The target was axonemal dynein light intermediate polypeptide 1.

Target sequence: MDVLHLQEELDLKLQQRQARETGICPVRRELYSQCFDELIREVTINCIERGMLLHRVRDEIRMTVAAYQTLYESSVAFGMRKALQAEQGKADMEKKIAELEEEKRELERQVNEQKAKCEAVEKREIERRQVEEKKHGEEVQFLKRTNQQLKAQLEGIIAPKK

Starting minibinder sequence: GKKELSEFLKEIIEFIKEKHPKIFKEVYSSNKAIIQAIKELSKDEDSEELIKLVSRFWKEQKRFLEDLEKEAEEKFKEIIEELEKE

Structure prediction before any mutation:
């Protein structure tokens, strides 16, 4: 029959339905599929053998496209799944790093606190020893003076002078 | 880490590109059933317009597959960019 009519009708429908000329367009795919199905019907009416050939062509193309589409979709899904797994692993590591950093800061605080306590004890001990040394030194000098005074008094008593 | 994953995803994209031309070539040029059917259809003298419409349909299917490849590449590139952003 009139294949030119089918092509003209397809062109008109593509324009009427504003099918996209670039990229994936479901309307465009539907219109082409409908056009080819109509072609198969018209050819089959005129010649069953030619209609069977066209039917086989359509089936082969559909099967091939479906197989390739599945391959693409599986590959993308695989990549997305792996990316999500890696992001989860990174998040776990970041959480552990934050926990370790907080533990480090707490331990540093504890170390600084103990250092301050040790320094305070050391200062108190130094001051205590200085007070004790001063006290001991004053005590020695007092006893030395007392001893000298007693010696002087004794010599004054024992010595004849007369 | 993220750098190794980014490199792995780039290898998957290259694998798809390498396999895609091979699979597509097998679909288009090595699909002998389609080629043989077209040859049988072309034996009739009044088949010129029929062959043109069949060819137009096949070219549209090829274009659809090419657009699917572009979408897959864009999705992979977006994932890779996000991984390398940090």
């Amino acid at each position: 029959m009139d294949v030119l009519h089918l092509q003209e009708e397809l062109d008109l429908k593509l324009q009427q339905r504003q099918a996209r000329e670039t990229g994936i367009c479901p309307v465009r795919r539907e219109l082409y599929s409908q056009c080819f199905d109509e072609l198969i019907r018209e050819v089959t009416i005129n010649c069953i053998e030619r209609g069977m050939l066209l039917h086989r062509v359509r089936d082969e193309i559909r099967m091939t496209v479906a197989a390739y589409q599945t391959l693409y979709e599986s590959s993308v899904a695989f990549g997305m799944r792996k990316a999500l797994q890696a992001e989860q692993g990174k998040a776990d590591m970041e959480k552990k790093i934050a926990e370790l950093e907080e533990e480090k800061r707490e331990l540093e605080r504890q170390v600084n606190e103990q250092k301050a306590k040790c320094e305070a004890v050391e200062k108190r001990e130094i001051e205590r020893r200085q007070v004790e040394e001063k006290k001991h030194g004053e005590e020695v000098q007092f006893l030395k003076r007392t001893n000298q005074q007693l010696k002087a008094q004794l010599e004054g008593i024992i010595a004849p002078k007369k | 880490g993220k750098k190794e994953l980014s490199e792995f995803l780039k290898e998957i994209i290259e694998f798809i590109k390498e396999k895609h031309p091979k699979i597509f070539k097998e679909v288009y040029s090595s699909n002998k059933a389609i080629i043989q059917a077209i040859k049988e259809l072309s034996k009739d003298e009044d088949s010129e317009e029929l062959i043109k419409l069949v060819s137009r349909f096949w070219k549209e299917q090829k274009r659809f597959l090419e657009d699917l490849e572009k979408e897959a590449e864009e999705k992979f590139k977006e994932i890779i960019e996000e991984l390398e952003k940090e």

All structures and binding outcomes described here were computed, not measured.

The first design, Leu53→Val, left predicted binding about unaltered. In the binder's third helix, leucine had touched the target's Val3, Leu6, Gln7, Cys35 and Leu39. The shorter valine gave up Leu6 and Cys35, suggesting that those contacts were dispensable. The starting sequence remained the current lead.

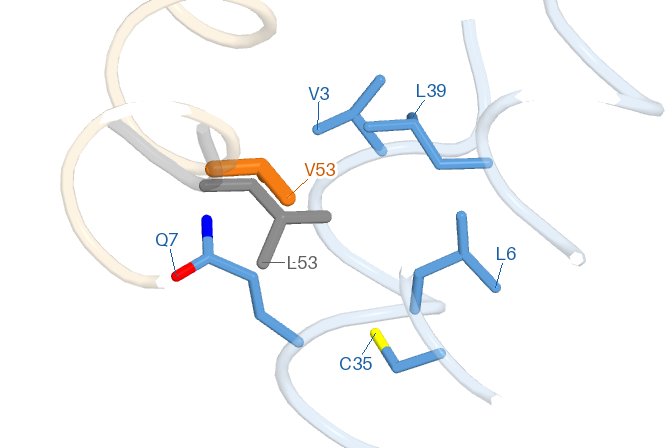
Leu53→Val, with the old side chain in gray, the new one in orange, and target Val3, Leu6, Gln7, Cys35 and Leu39 in blue. The close-ups each come from a single predicted structure, whose polar contacts are dashed; the description keeps to bonds found in a majority of the models.

Per the model, Ile23→Asn + Glu40→Gln + Val54→Arg + Glu86→Leu probably lowered affinity. Binder position 54 exchanged a nonpolar contact with target Phe36 for a positive charge near target Arg50, which lost its salt bridge to binder Asp44. Repulsion may have outweighed the terminal leucine's new packing, although no mutation was tested alone.

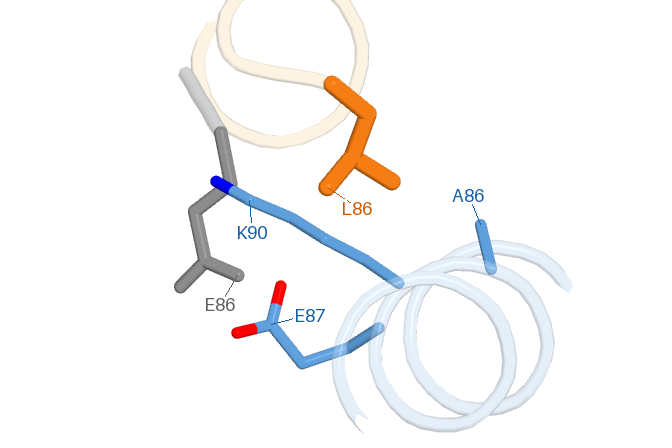
Glu86→Leu beside target Ala86, Glu87 and Lys90, with the old binder laid onto the new pose.

With Phe15→Tyr, the binder was predicted to perform like the current lead. This first-helix phenylalanine had made no stable target contact, whereas tyrosine hydrogen-bonded to target Ser74 and lay against Ser75 and Phe78. The added contacts brought no evident benefit, and the mutation was not kept.

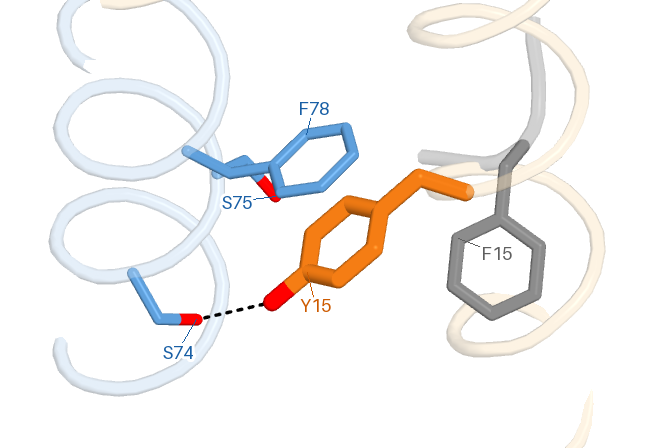
Phe15→Tyr beside target Ser74, Ser75 and Phe78, with the old binder laid onto the new pose.

After Phe8→Tyr, affinity was expected to stay put. The first-helix ring had rested on target Lys82, which tyrosine only grazed, while binder Ile34 picked up target Val57. Loosening the lysine contact apparently cost little overall.

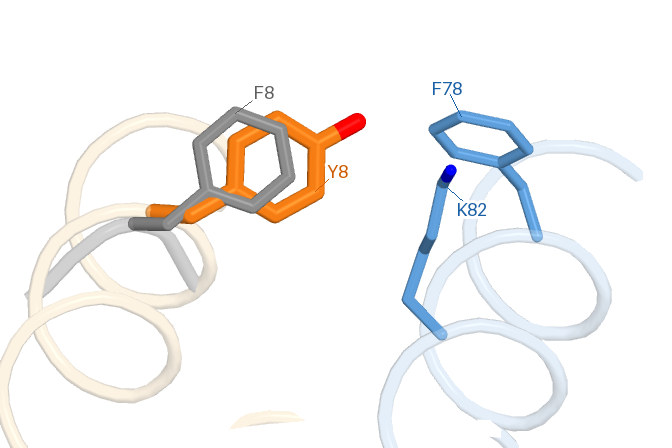
Phe8→Tyr beside target Phe78 and Lys82.

Ala37→Leu + Glu49→Lys + Leu50→Ile + Gln61→Leu left a weaker predicted binder. Leu37 packed more fully against the target, but Ile50 lost its predecessor's hold on target Leu39 and Leu54. Lys49 let go of target Leu4, and Leu61 could not reproduce glutamine's hydrogen bond to target Arg29. Any of these third-helix losses might have contributed.

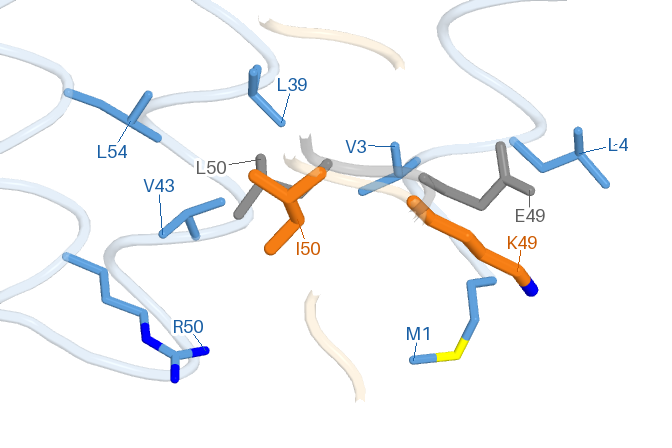
Leu50→Ile and Glu49→Lys near target Val3, Leu4, Leu39, Val43 and Leu54.

When the binder took on Phe8→Leu + Arg56→Gln + Glu69→Lys + Ala72→Val, its modelled engagement was severely impaired. Arg56, in the third helix, had formed a salt bridge with target Asp11, hydrogen-bonded to Tyr32 and leaned on Leu10. The shorter, neutral glutamine offered only a hydrogen bond to target Gln7. That was a plausible cause, though Leu8 also lost touch with target Lys82.

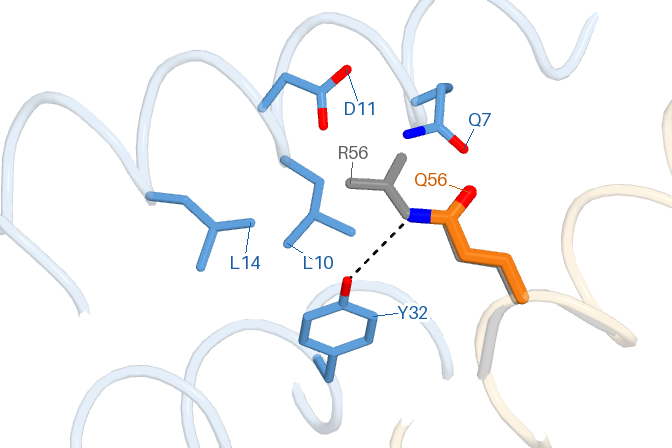
Arg56→Gln among target Gln7, Leu10, Asp11, Leu14 and Tyr32.

The prediction for Ile23→Leu + Leu50→Tyr + Trp58→Asn + Ala72→Asp was greatly impaired binding. No reliable pose emerged, so the new contacts were unknown. Leu50 had lain against target Leu39 and Leu54, Trp58 against target Ile61, and Ala72 against target Tyr72. Polar or charged replacements may have suited these largely nonpolar surfaces poorly.

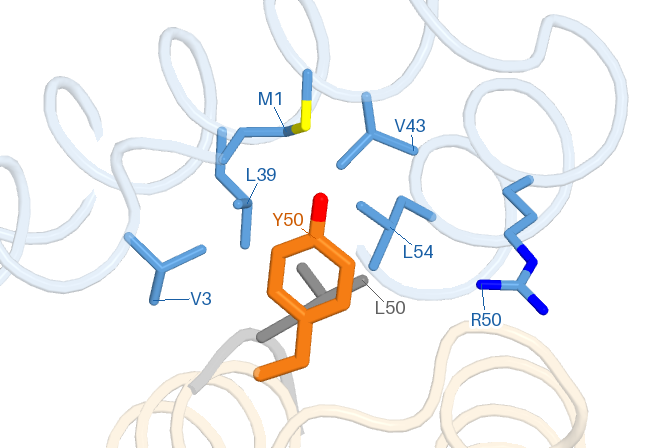
Leu50→Tyr with target Val3, Leu39, Val43 and Leu54.

According to the model, Asp44→Met probably boosted affinity. This binder residue sat in the loop between the second and third helices, where aspartate had formed a salt bridge with target Arg50. Methionine instead packed against target Glu49 and Arg50, and binder Glu45 gained a backbone hydrogen bond to that arginine. A flexible, nonpolar side chain may have suited the hydrocarbon stems of these charged residues. This design became the current lead.

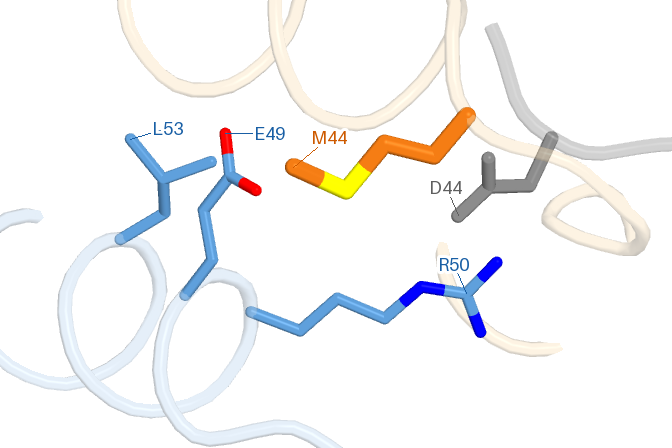
Asp44→Met beside target Glu49, Arg50 and Leu53.

Carrying Ala33→Gly + Asp46→Ser + Val54→Ser + Glu60→Thr, the binder was predicted to fall far short of the current lead, and it could not be placed with confidence. The mutations removed the valine that had met target Phe36 and the glutamate that had paired with target Arg28. Glycine might also have loosened the second helix, but without a pose these explanations remained conjecture.

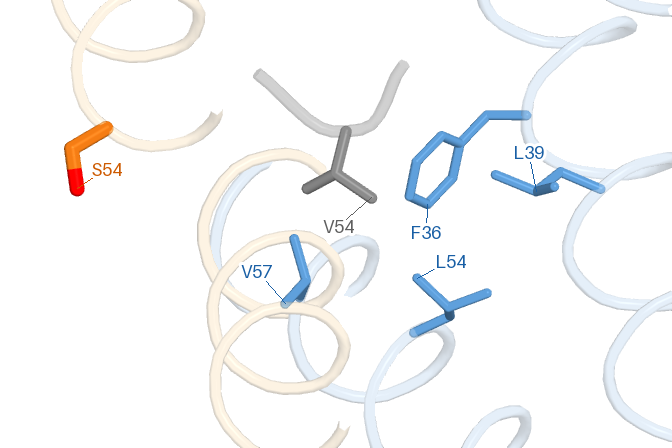
Val54→Ser near target Phe36, Leu39, Leu54 and Val57, with the variant laid onto the earlier design's pose.

Following Ile23→Met + Ser47→Thr + Glu60→Gln + Glu71→Arg, computed affinity held roughly steady. Binder Gln60 replaced the salt bridge to target Arg28 with a hydrogen bond and stayed against target Tyr32, suggesting that the charge was not essential. Met23 retained target Leu71, and Arg71 settled onto target Ile24. None of these mutations was carried forward.

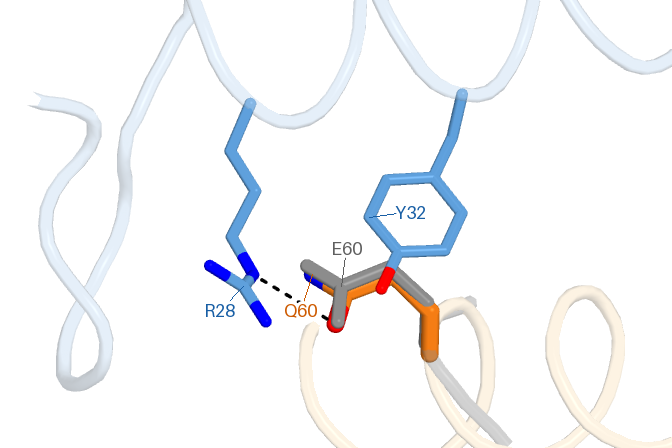
Binder Glu60→Gln beside target Arg28 and Tyr32.

Leu41→Tyr + Met44→Arg + Gln61→Leu + Glu82→Gln made for a much weaker predicted binder. Arg44 gained a salt bridge to target Glu49, but positions 41 and 44 both stopped packing against target Arg50, despite a backbone hydrogen bond to it. Leu61 again forfeited the bond to target Arg29. The new charge pair apparently could not offset the other changes.

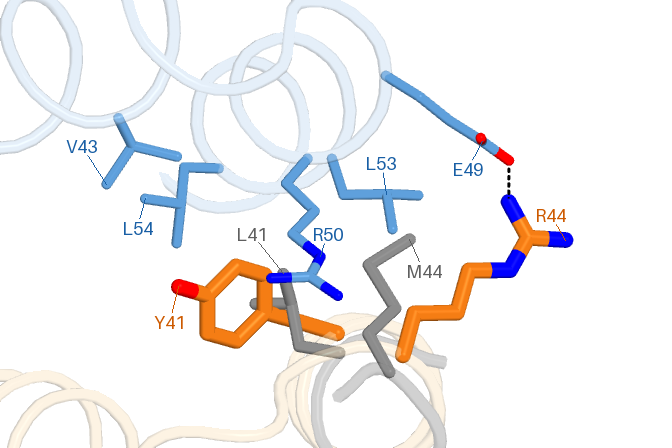
Leu41→Tyr and Met44→Arg near target Glu49, Arg50, Leu53 and Leu54.

Once the binder took on Phe15→Tyr + Ile16→Leu + Asn31→Phe + Leu65→Ala, its predicted engagement was enhanced. In the first helix, Leu16 lay against target Leu71, Ser74 and Ser75, where isoleucine had only brushed Ser75, and Tyr15 hydrogen-bonded to target Arg81. Phe31 made firmer contact with target Thr64, while Ala65 kept target Tyr68 but released Val65. Since Tyr15 alone had been neutral in the starting sequence, fuller packing at 16 and 31 was a plausible but unproven explanation. This design became the current lead.

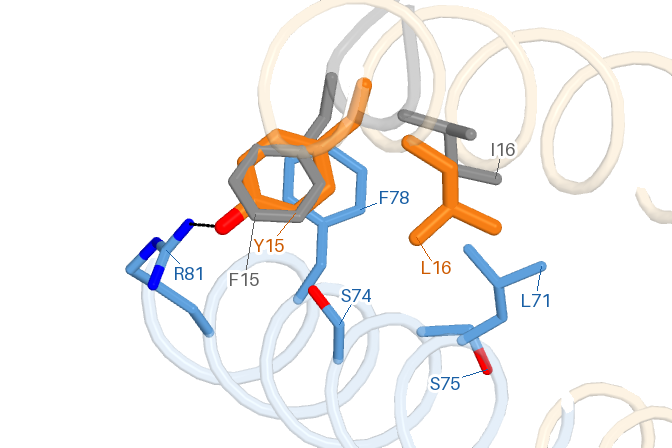
Phe15→Tyr and Ile16→Leu beside target Leu71, Ser74, Ser75, Phe78 and Arg81.

For Glu86→Asn, the model returned essentially unaltered binding. The binder's last residue stopped packing against target Lys90 but kept a backbone hydrogen bond to it, so its side chain seemed to matter little. The current lead stood.

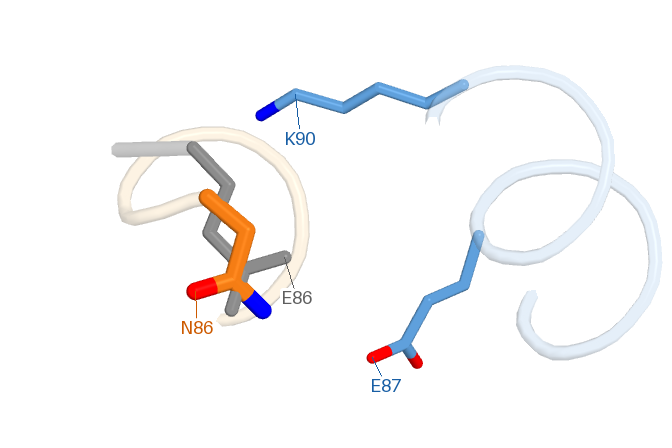
Glu86→Asn beside target Glu87 and Lys90.

Per the model, Tyr15→Phe + Met44→Ile + Leu50→Phe + Ile79→Leu probably reduced affinity. Phe50 added target Val3 and Val43 to its contacts, but Phe15 lacked the hydroxyl that had reached target Arg81. The backbone bond to target Arg50 also shifted from binder Glu45 to Ile44. The contacts did not single out a cause.

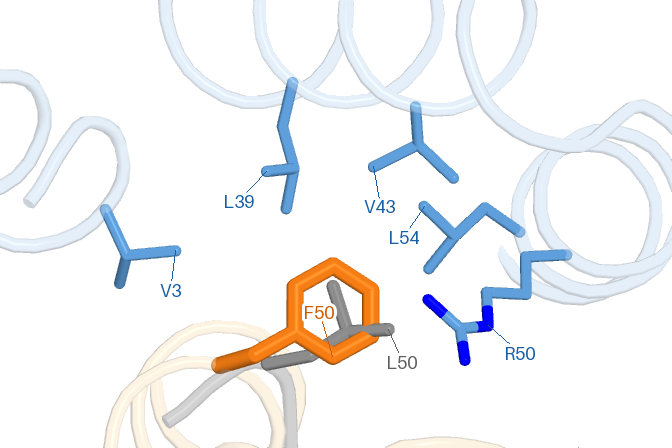
Leu50→Phe among target Val3, Leu39, Val43, Arg50 and Leu54.

With Val27→Ala, the binder was predicted to underperform the current lead. This second-helix valine had only skimmed target Thr64, Ala67 and Tyr68. Alanine made no lasting contact, and binder Phe31 lost Thr64 as well, suggesting that valine helped to support the neighbouring packing.

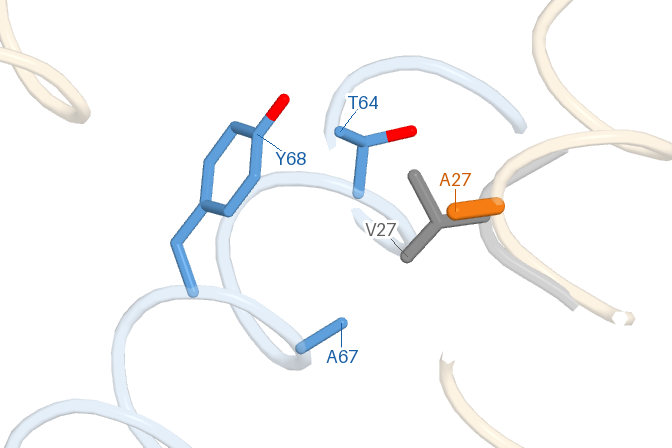
Val27→Ala near target Thr64, Ala67 and Tyr68.

After Phe57→Tyr + Glu60→Tyr + Phe76→His + Ile79→Glu, affinity was expected to drop sharply. Along the binder's third helix, Tyr57 kept its partners but brought a hydroxyl into largely nonpolar surroundings, and Tyr60 lost the salt bridge to target Arg28. His76 left target Ser75 and Val76, while Glu79 set a charge against target Met80. The first helix also lost packing against target Phe78 and Lys82, so the disruption may have spread between helices.

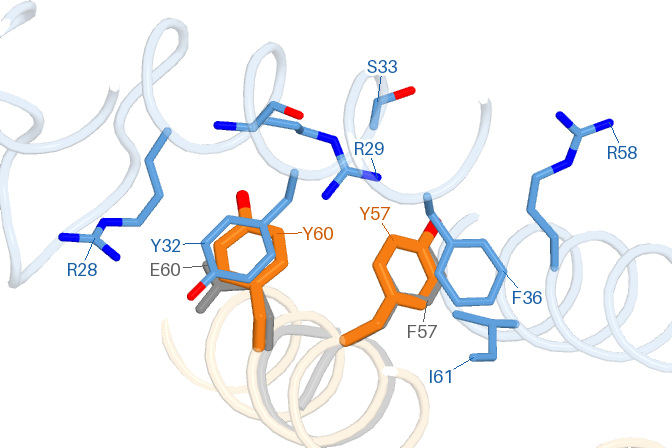
Phe57→Tyr and Glu60→Tyr near target Arg28, Arg29, Tyr32, Phe36 and Ile61.

Ile23→Ala left a weaker binder in the prediction. This second-helix position still touched target Ala67 and Leu71 but no longer reached Thr70. Binder Phe24 also lost target Leu71, and binder Glu26 came near the like-charged target Glu60. Isoleucine's bulk probably helped to seat the helix.

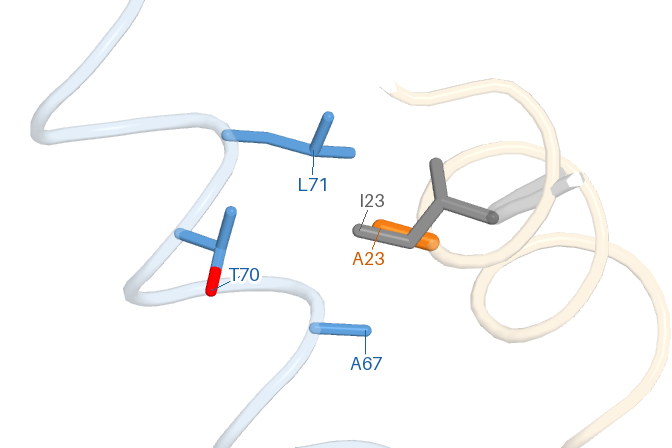
Ile23→Ala beside target Ala67, Thr70 and Leu71.

The best design overall carried Phe15→Tyr + Ile16→Leu + Asn31→Phe + Asp44→Met + Leu65→Ala. It was predicted to bind better than the starting sequence, with a confidently modelled interface.

Final sequence: GKKELSEFLKEIIEYLKEKHPKIFKEVYSSFKAIIQAIKELSKMEDSEELIKLVSRFWKEQKRFAEDLEKEAEEKFKEIIEELEKE

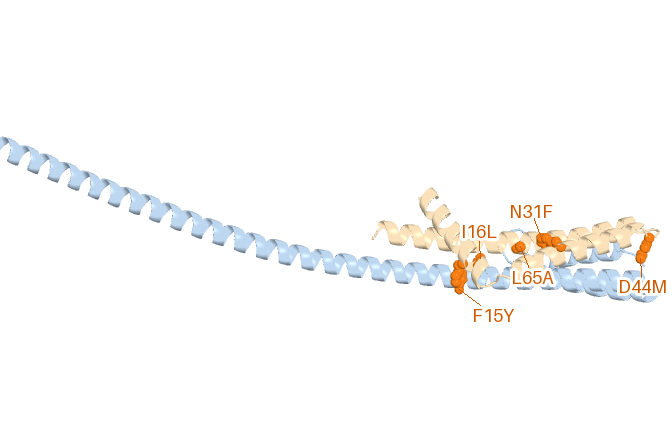
The whole final complex, with the target in pale blue, the binder in pale orange and side chains that differ from the start as orange spheres.

The predictions favored a long, mostly nonpolar interface. Binder Leu50, Val54, Phe57 and Trp58 covered target Phe36, Leu39, Leu54 and Ile61, and binder Phe76 met target Val76. Alongside, the better designs kept Arg56 opposite target Asp11, a glutamate or glutamine at 60 opposite target Arg28, and glutamine at 61, although the evidence for all these positions came from combined mutations. Single mutations supported methionine over aspartate at 44 and nonpolar side chains larger than alanine at 23 and 27. Tyr15, Leu16, Phe31 and Ala65 were favored as a group, while binder positions 8, 53 and 86 tolerated modest changes. The predictions disfavored designs that put polar or charged groups on the nonpolar face, placed a positive charge near target Arg50, or gave up the pairing with target Asp11.